The target was an Ig-like domain-containing protein from Characiphysae.

Target sequence: MATASNEFKLIRPSDGERYNRSAVTLSCRLSPEISAVNMEIRWFKGTDCVCVYKDRHVTEGRGYEGRVSLFTQELERGNVSLQLRDCTRSDEGHYLCQVTDGDRTEEITVEMICKCS

Starting nanobody, numbered sequentially along the chain: DVQLVESGGGLVQPGGSLRLSCAASGFTSDIPIMSWFRQAPGKEREFIGAISVAFGHTYYAVSEKGRFTISRDNSKNTLYLQMNSLRPEDTAVYYCAALAQYEEGGRFESEPYWGQGTLVTVSS

This is the structural model for those sequences.
Amino acid sequence: MATASNEFKLIRPSDGERYNRSAVTLSCRLSPEISAVNMEIRWFKGTDCVCVYKDRHVTEGRGYEGRVSLFTQELERGNVSLQLRDCTRSDEGHYLCQVTDGDRTEEITVEMICKCS
Amino acid sequence: DVQLVESGGGLVQPGGSLRLSCAASGFTSDIPIMSWFRQAPGKEREFIGAISVAFGHTYYAVSEKGRFTISRDNSKNTLYLQMNSLRPEDTAVYYCAALAQYEEGGRFESEPYWGQGTLVTVSS
């Protein structure tokens, strides 16, 4: 850690998010770019748990099996974004990205608009 | 005892307002999210919005733009739904929900809890 352990913010970069229509990326990154490999990452929609990463292990939420993933190769660069495949209109709306490192939790909301199906 | 108790429902005229409350008690787990849902007769339960317990950030279903506001009183562990400019199509049973999360055997588990619901009727 540079100046203080566990200090980071979550951001949603506005550029570089061009993906095909069958897959949508909900962008969430740590700033500064520190490793999230040993952090907890939780994605929610309403009272649904969409995806959890903890102890280097991804658990897909109920109803999202086979449709969600994280960019695990990019966690060491602070990219905690969620990929949602085969989206429908019922998947549209706001998602919550929470990242916990020790006692510190940061969060942002990310709006998803699906043009699929 | 884990309890979510909604109150504040009733009959209101179109264009009116109501404030719903949800008192939460008895939770021993981490509760990252509290939410409001509703279920109109003959329809599926519909997400209205949610609040992050830790940070107080709110987010809403796309369809509920600008008329409903979620807030929470941390000192009373009470979730609120302020509903303005009510319409007959807002008639529904309104539910409070809380997502409990915990670790068991090194695995992350989630369990939703629901209140009993409170009826809101919007009619002349």

All structures and outcomes here are computed predictions, and binding was never measured.

Round 1 made R107K in the binder's CDR3, where the arginine only grazed target T59. Predicted affinity held level, and the starting design remained the current lead. The lysine was just as peripheral, brushing target H57, so the exchange probably had little to act on.

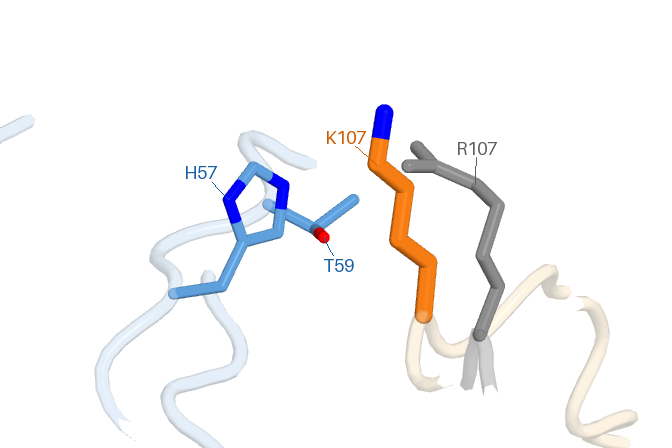
R107K beside target H57 and T59, with the old side chain in gray, the new one in orange and target residues in blue. Dashes in these pictures mark polar contacts in a single prediction; a bond that most other predictions lack is treated as absent in the text.

Round 2 combined F55L in CDR2 with Q101Y in CDR3. F55 had rested on target T105 and E107, while Q101 had hydrogen-bonded to target R42 and lain against F44. The pair was superior by the score, and both were carried forward. L55 sat against target E106 and E107, Y101 covered target R42, C49 and V52, and binder E109 gained a salt bridge to target R62. Broader nonpolar contact at 101 may have helped, but neither mutation was tested alone.

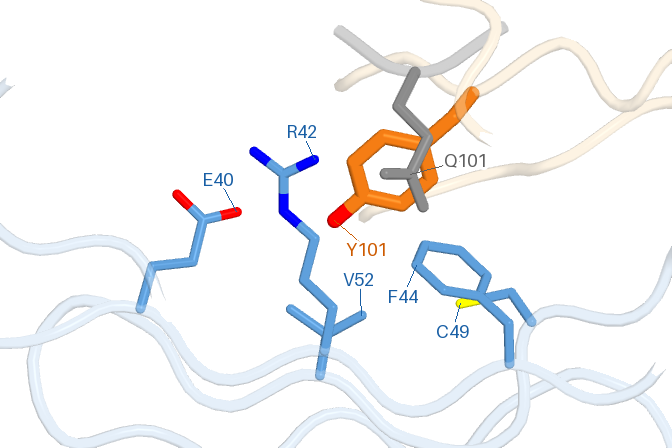
Q101Y among target E40, R42, F44, C49 and V52.

In round 3, T58H replaced a CDR2 threonine that lay just within reach of target T109. The modelled interaction got weaker, so T58 stayed. The histidine found no lasting partner on the target. The contacts hardly explain the loss, though a β-branched threonine may better support the local strand.

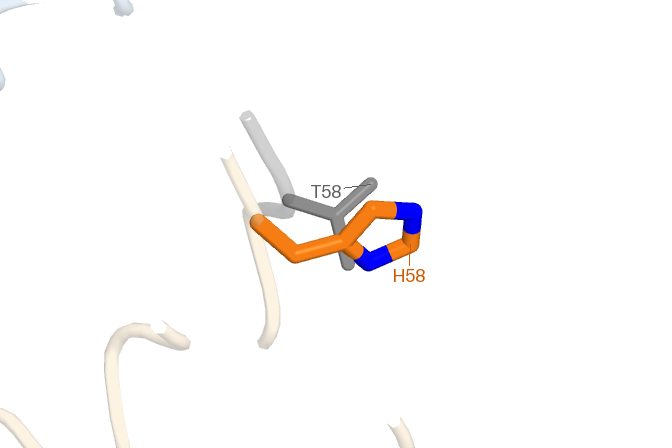
T58H, with no target residue near enough to be drawn.

Round 4 tried L55Y at the CDR2 leucine lying against target E106 and E107. Predicted affinity fell, and leucine was retained. The tyrosine contacted target T105 and E107 and hydrogen-bonded to the T105 backbone, while binder I33 and V62 picked up target L96 and E111, respectively. These additions do not account for the decline; perhaps a bulky, hydroxyl-bearing ring was awkward to accommodate on this strand.

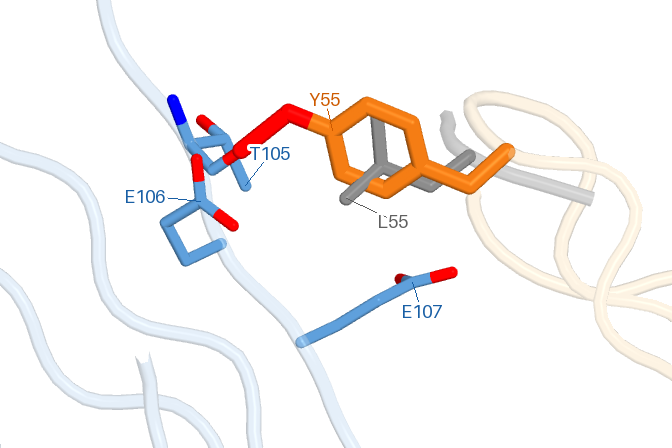
L55Y alongside target T105, E106 and E107.

Round 5 introduced H57T in CDR2, where the histidine had leaned on target E107 and hydrogen-bonded to it. The modelled interaction became much stronger, and this variant took over as the current lead. The threonine preserved both kinds of contact with E107 and also reached target L96. Its compact shape probably suited a spot where acidic and nonpolar groups adjoin, offering a hydroxyl to the glutamate and a methyl to the leucine.

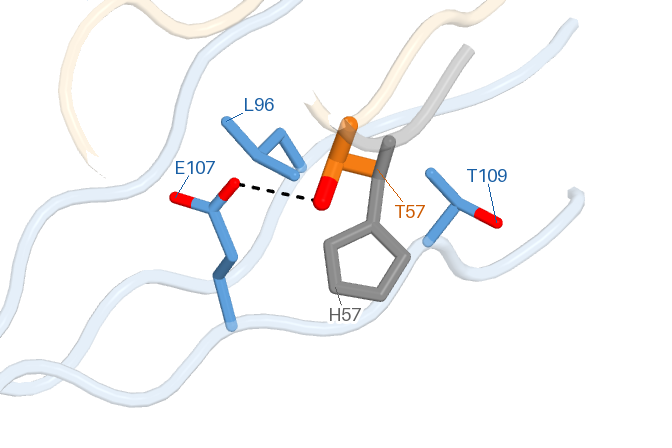
H57T with target L96, E107 and T109.

Round 6 changed that same threonine, with its hold on target L96 and E107, through T57K. The result was far inferior by the score and was dropped. The lysine lost both partners and lay against target T109 instead. A positive charge might seem a natural match for E107, but the long, flexible chain apparently could not reproduce the close fit of threonine.

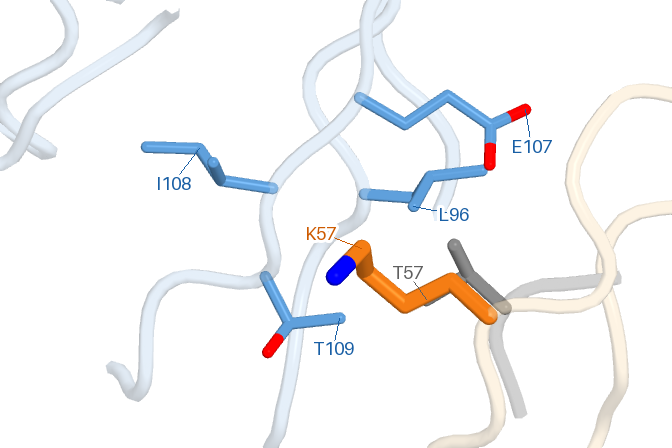
T57K near target L96, E107, I108 and T109.

In round 7, E103Q neutralized a CDR3 glutamate that formed a salt bridge with target K54 but also sat near the negatively charged D55. The mutation was computed to be neutral and was not adopted. The glutamine only skimmed those two residues, and binder Y101 lost a hydrogen bond to target E40. Giving up an attraction and a repulsion together may have left the balance unchanged.

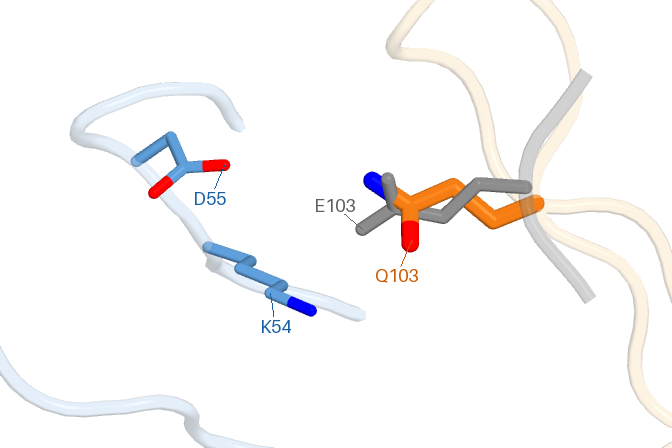
E103Q next to target K54 and D55.

Round 8 paired T57Y in CDR2 with L99V in CDR3. T57 had engaged target L96 and E107, and L99 had nestled among target F44, T47 and C49. Predicted affinity fell sharply, and neither mutation was kept. Y57 lay on target E107 and bonded to its backbone but no longer touched L96, which binder I33 and S52 now contacted. The shorter V99 retained only target T47. Either a poor fit at 57 or thinner packing at 99 could have been responsible.

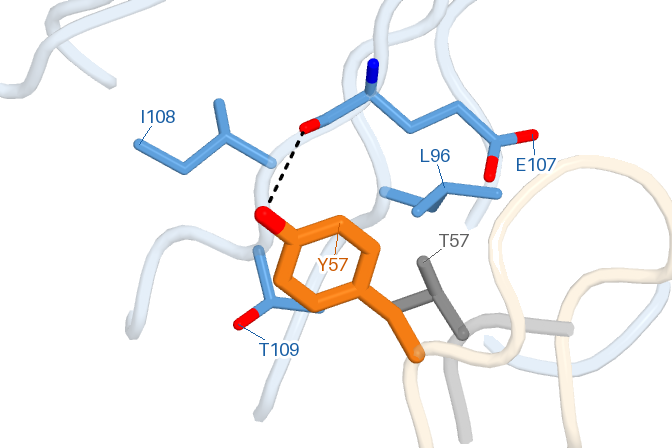
T57Y with target L96, E107, I108 and T109.

Round 9 added a hydroxyl, through F108Y, to a CDR3 ring resting on target C49, V52 and T59. The modelled interaction was about as strong as before, and F108 remained. The tyrosine contacted target V52 and K54, while the hydrogen bond from binder Y101 to target E40 disappeared. Either ring seemed able to cover the area around V52.

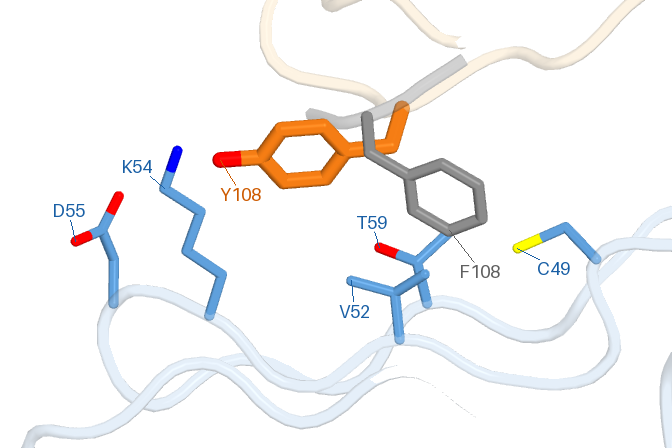
F108Y among target C49, V52, K54, D55 and T59.

Round 10 tested Y101L in CDR3. In the current lead, this tyrosine hydrogen-bonded to target E40 and lay along R42. Predicted affinity rose, and the mutation was carried forward. The leucine fitted against target R42, F44 and C49. Binder Y59 gained contact with target G46, and binder F108 traded target C49 for K54 and a backbone hydrogen bond to T59. Filling the nonpolar patch at F44 and C49 was probably worth more than the polar link to E40.

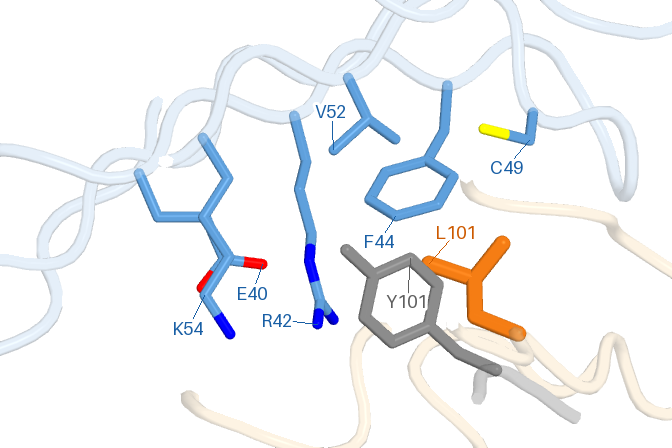
Y101L surrounded by target E40, R42, F44, C49, V52 and K54.

Round 11 brought together A50Y in CDR2 and L99I in CDR3. A50 had scarcely reached target G46, whereas L99 had contacted target F44, T47 and C49. The combination was computed to be unfavorable and was set aside. Y50 pressed on target G46, I99 kept only T47, and the binder shifted position. Binder S35, F37 and F47 lost their hold on the target's G46–T47 loop, although binder I33, E103 and R107 made new contacts. The large ring may have displaced that loop's partners, or isoleucine may have filled the leucine's site poorly; the two effects were not separated.

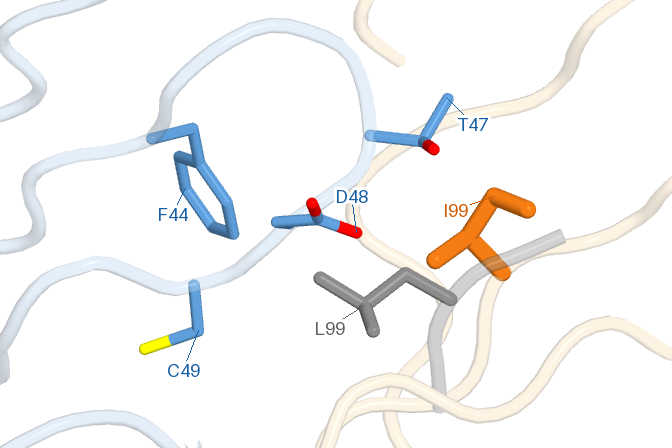
L99I beside target F44, T47, D48 and C49.

Round 12 made L55K in CDR2 and A98T in CDR3. L55 had spanned target T105, E106 and E107, and A98 had lightly brushed target T47. Predicted affinity barely moved, leaving the current lead in place. K55 formed a salt bridge with target E106 and a hydrogen bond to the T105 backbone, while T98 stayed marginal. Binder T57 lost its packing and backbone hydrogen bond with target E107, which may have offset the new charge pair.

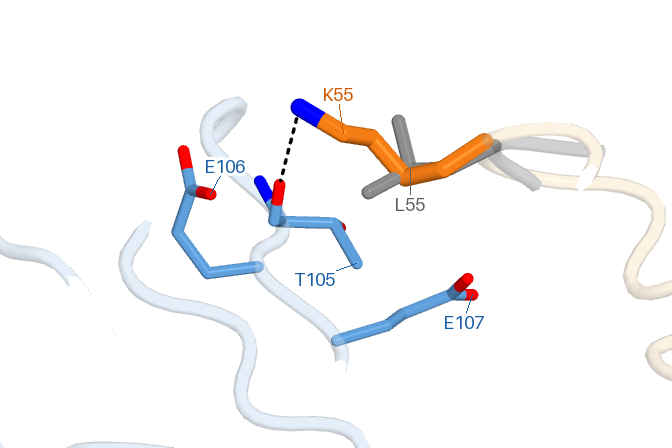
L55K alongside target T105, E106 and E107.

In round 13, P32A altered a CDR1 proline lying on target F44, and L55G removed the side chain covering target T105 through E107. The variant was equivalent by the score and was not taken up. A32 still touched F44, and G55 made a backbone hydrogen bond to E107, possibly compensating for the missing leucine. Binder D30 lost its salt bridge to target R42, and binder Y59 parted from target H94, at no evident net cost.

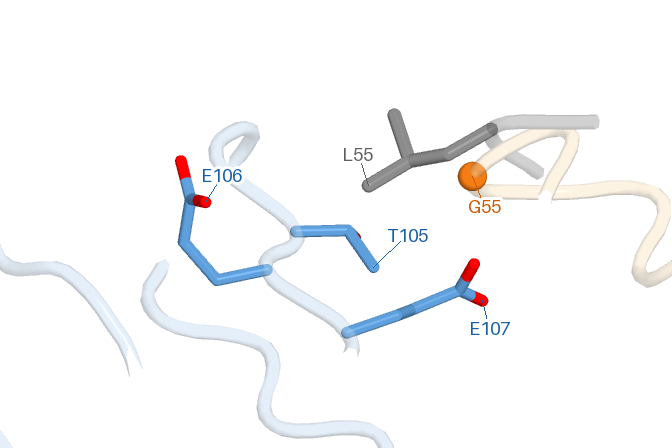
L55G with target T105, E106 and E107.

Round 14 used R107G to remove the CDR3 side chain that grazed target T59. The modelled interaction got neither stronger nor weaker, so arginine stayed. Glycine remained at the fringe of T59. Elsewhere, binder L101 reached target V52, binder E109 paired with target R62, and binder E103 no longer sat close to target D55. These adjustments apparently mattered little.

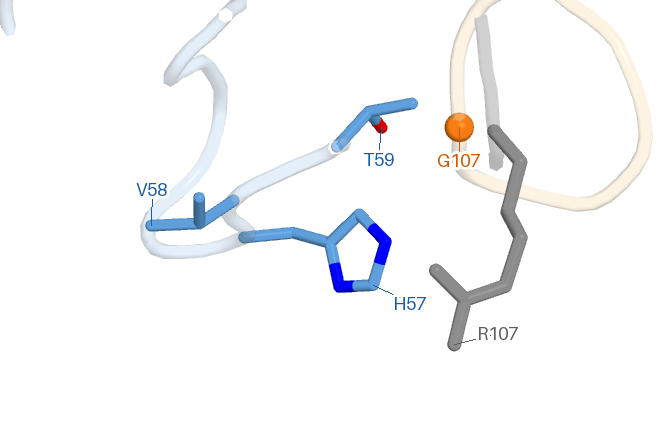
R107G near target H57, V58 and T59.

Round 15 placed R107H at the same loose contact with target T59. Predicted affinity was essentially unchanged, and the current lead stood. Histidine also made only glancing contact with T59. Together with lysine and glycine, it suggested that neither charge nor size counted for much here.

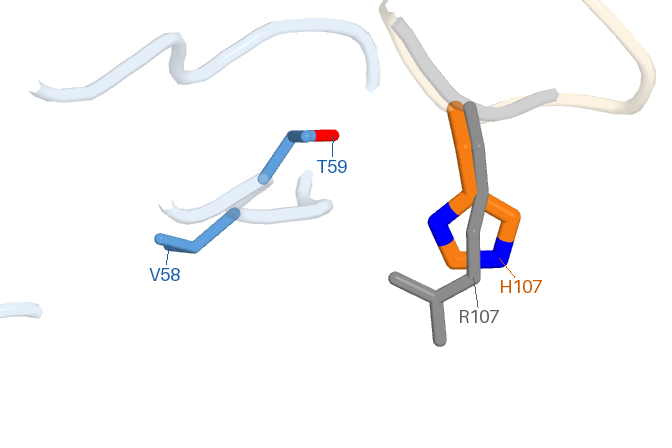
R107H beside target V58 and T59.

Round 16 combined P32V, at the CDR1 contact with target F44, and L55G, at the CDR2 contact with target T105 through E107. The pair was computed to be neutral and was not kept. V32 stayed on F44, and the G55 backbone again bonded to E107. The binder's D30 salt bridge and Y59 contact were lost as in round 13, perhaps balanced by binder I33 reaching target T47 and binder L99 reaching target D48.

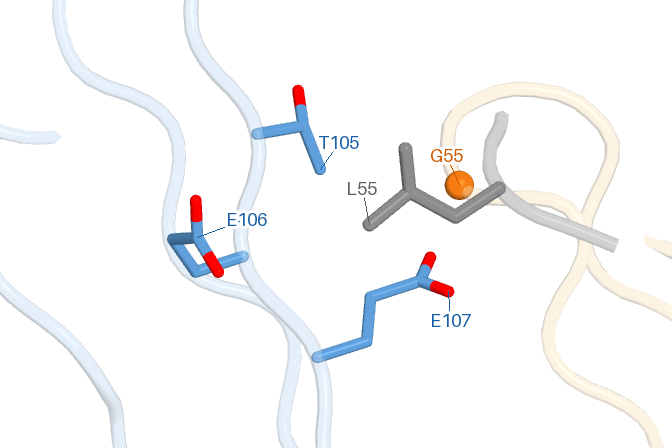
L55G next to target T105, E106 and E107.

Round 17 tried P32V alone, replacing the proline on target F44. The variant was level with the current lead by the score, and proline remained. Valine maintained that contact, and binder L99, L101 and E109 picked up target D48, V52 and R62, respectively. The bridge from binder D30 to target R42 was again absent, which linked its loss to replacing the proline. Comparison with round 16 also implied that L55G had little net effect.

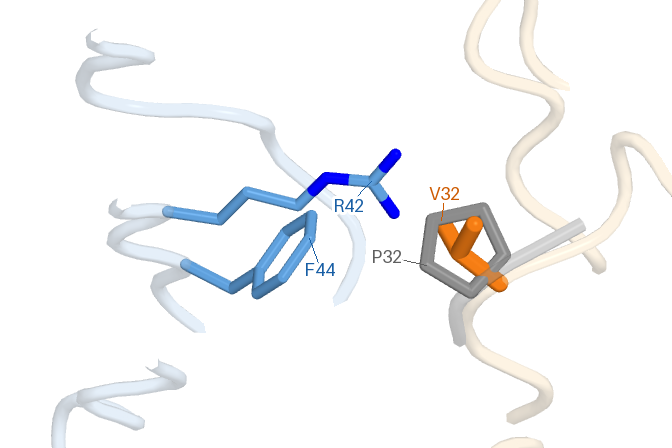
P32V with target R42 and F44.

The best design overall came from round 10 and carried F55L, H57T and Q101L. It was far superior to the start by the score, and its interface was predicted with confidence.

Final sequence: DVQLVESGGGLVQPGGSLRLSCAASGFTSDIPIMSWFRQAPGKEREFIGAISVALGTTYYAVSEKGRFTISRDNSKNTLYLQMNSLRPEDTAVYYCAALALYEEGGRFESEPYWGQGTLVTVSS

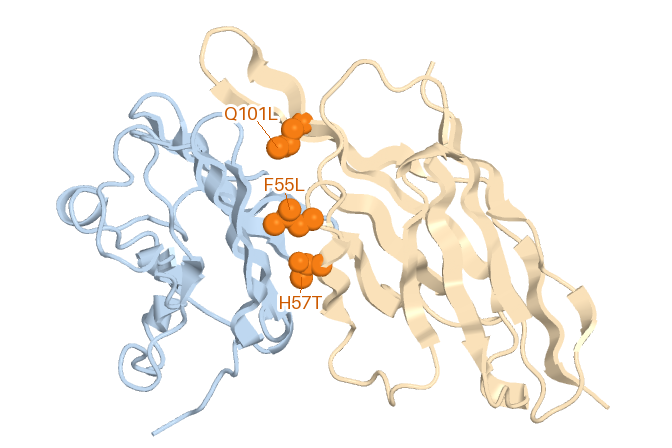
The whole final complex, with the target in pale blue, the binder in pale orange and side chains that differ from the start as orange spheres.

The predictions most clearly favored a compact threonine at binder position 57, touching target L96 while hydrogen-bonding to E107, and a leucine at 101 against target R42, F44 and C49. Binder L99 shared that nonpolar patch and appeared worth keeping, although it was only replaced in paired mutations. Around this core, an aromatic ring at 108 covered target V52, binder Y59 spanned target G46, H94, L96 and T109, and binder S35, F37 and F47 held the target's G46–T47 loop. Binder positions 32, 103 and 107 tolerated the substitutions tried, and 55 accepted leucine or, in paired mutations, lysine or glycine. The predictions disfavored tyrosine at 55, histidine at 58 and long or bulky residues at 57, with a less certain warning against a large ring at 50. Overall, they favored closely fitting side chains over additional salt bridges or hydrogen bonds.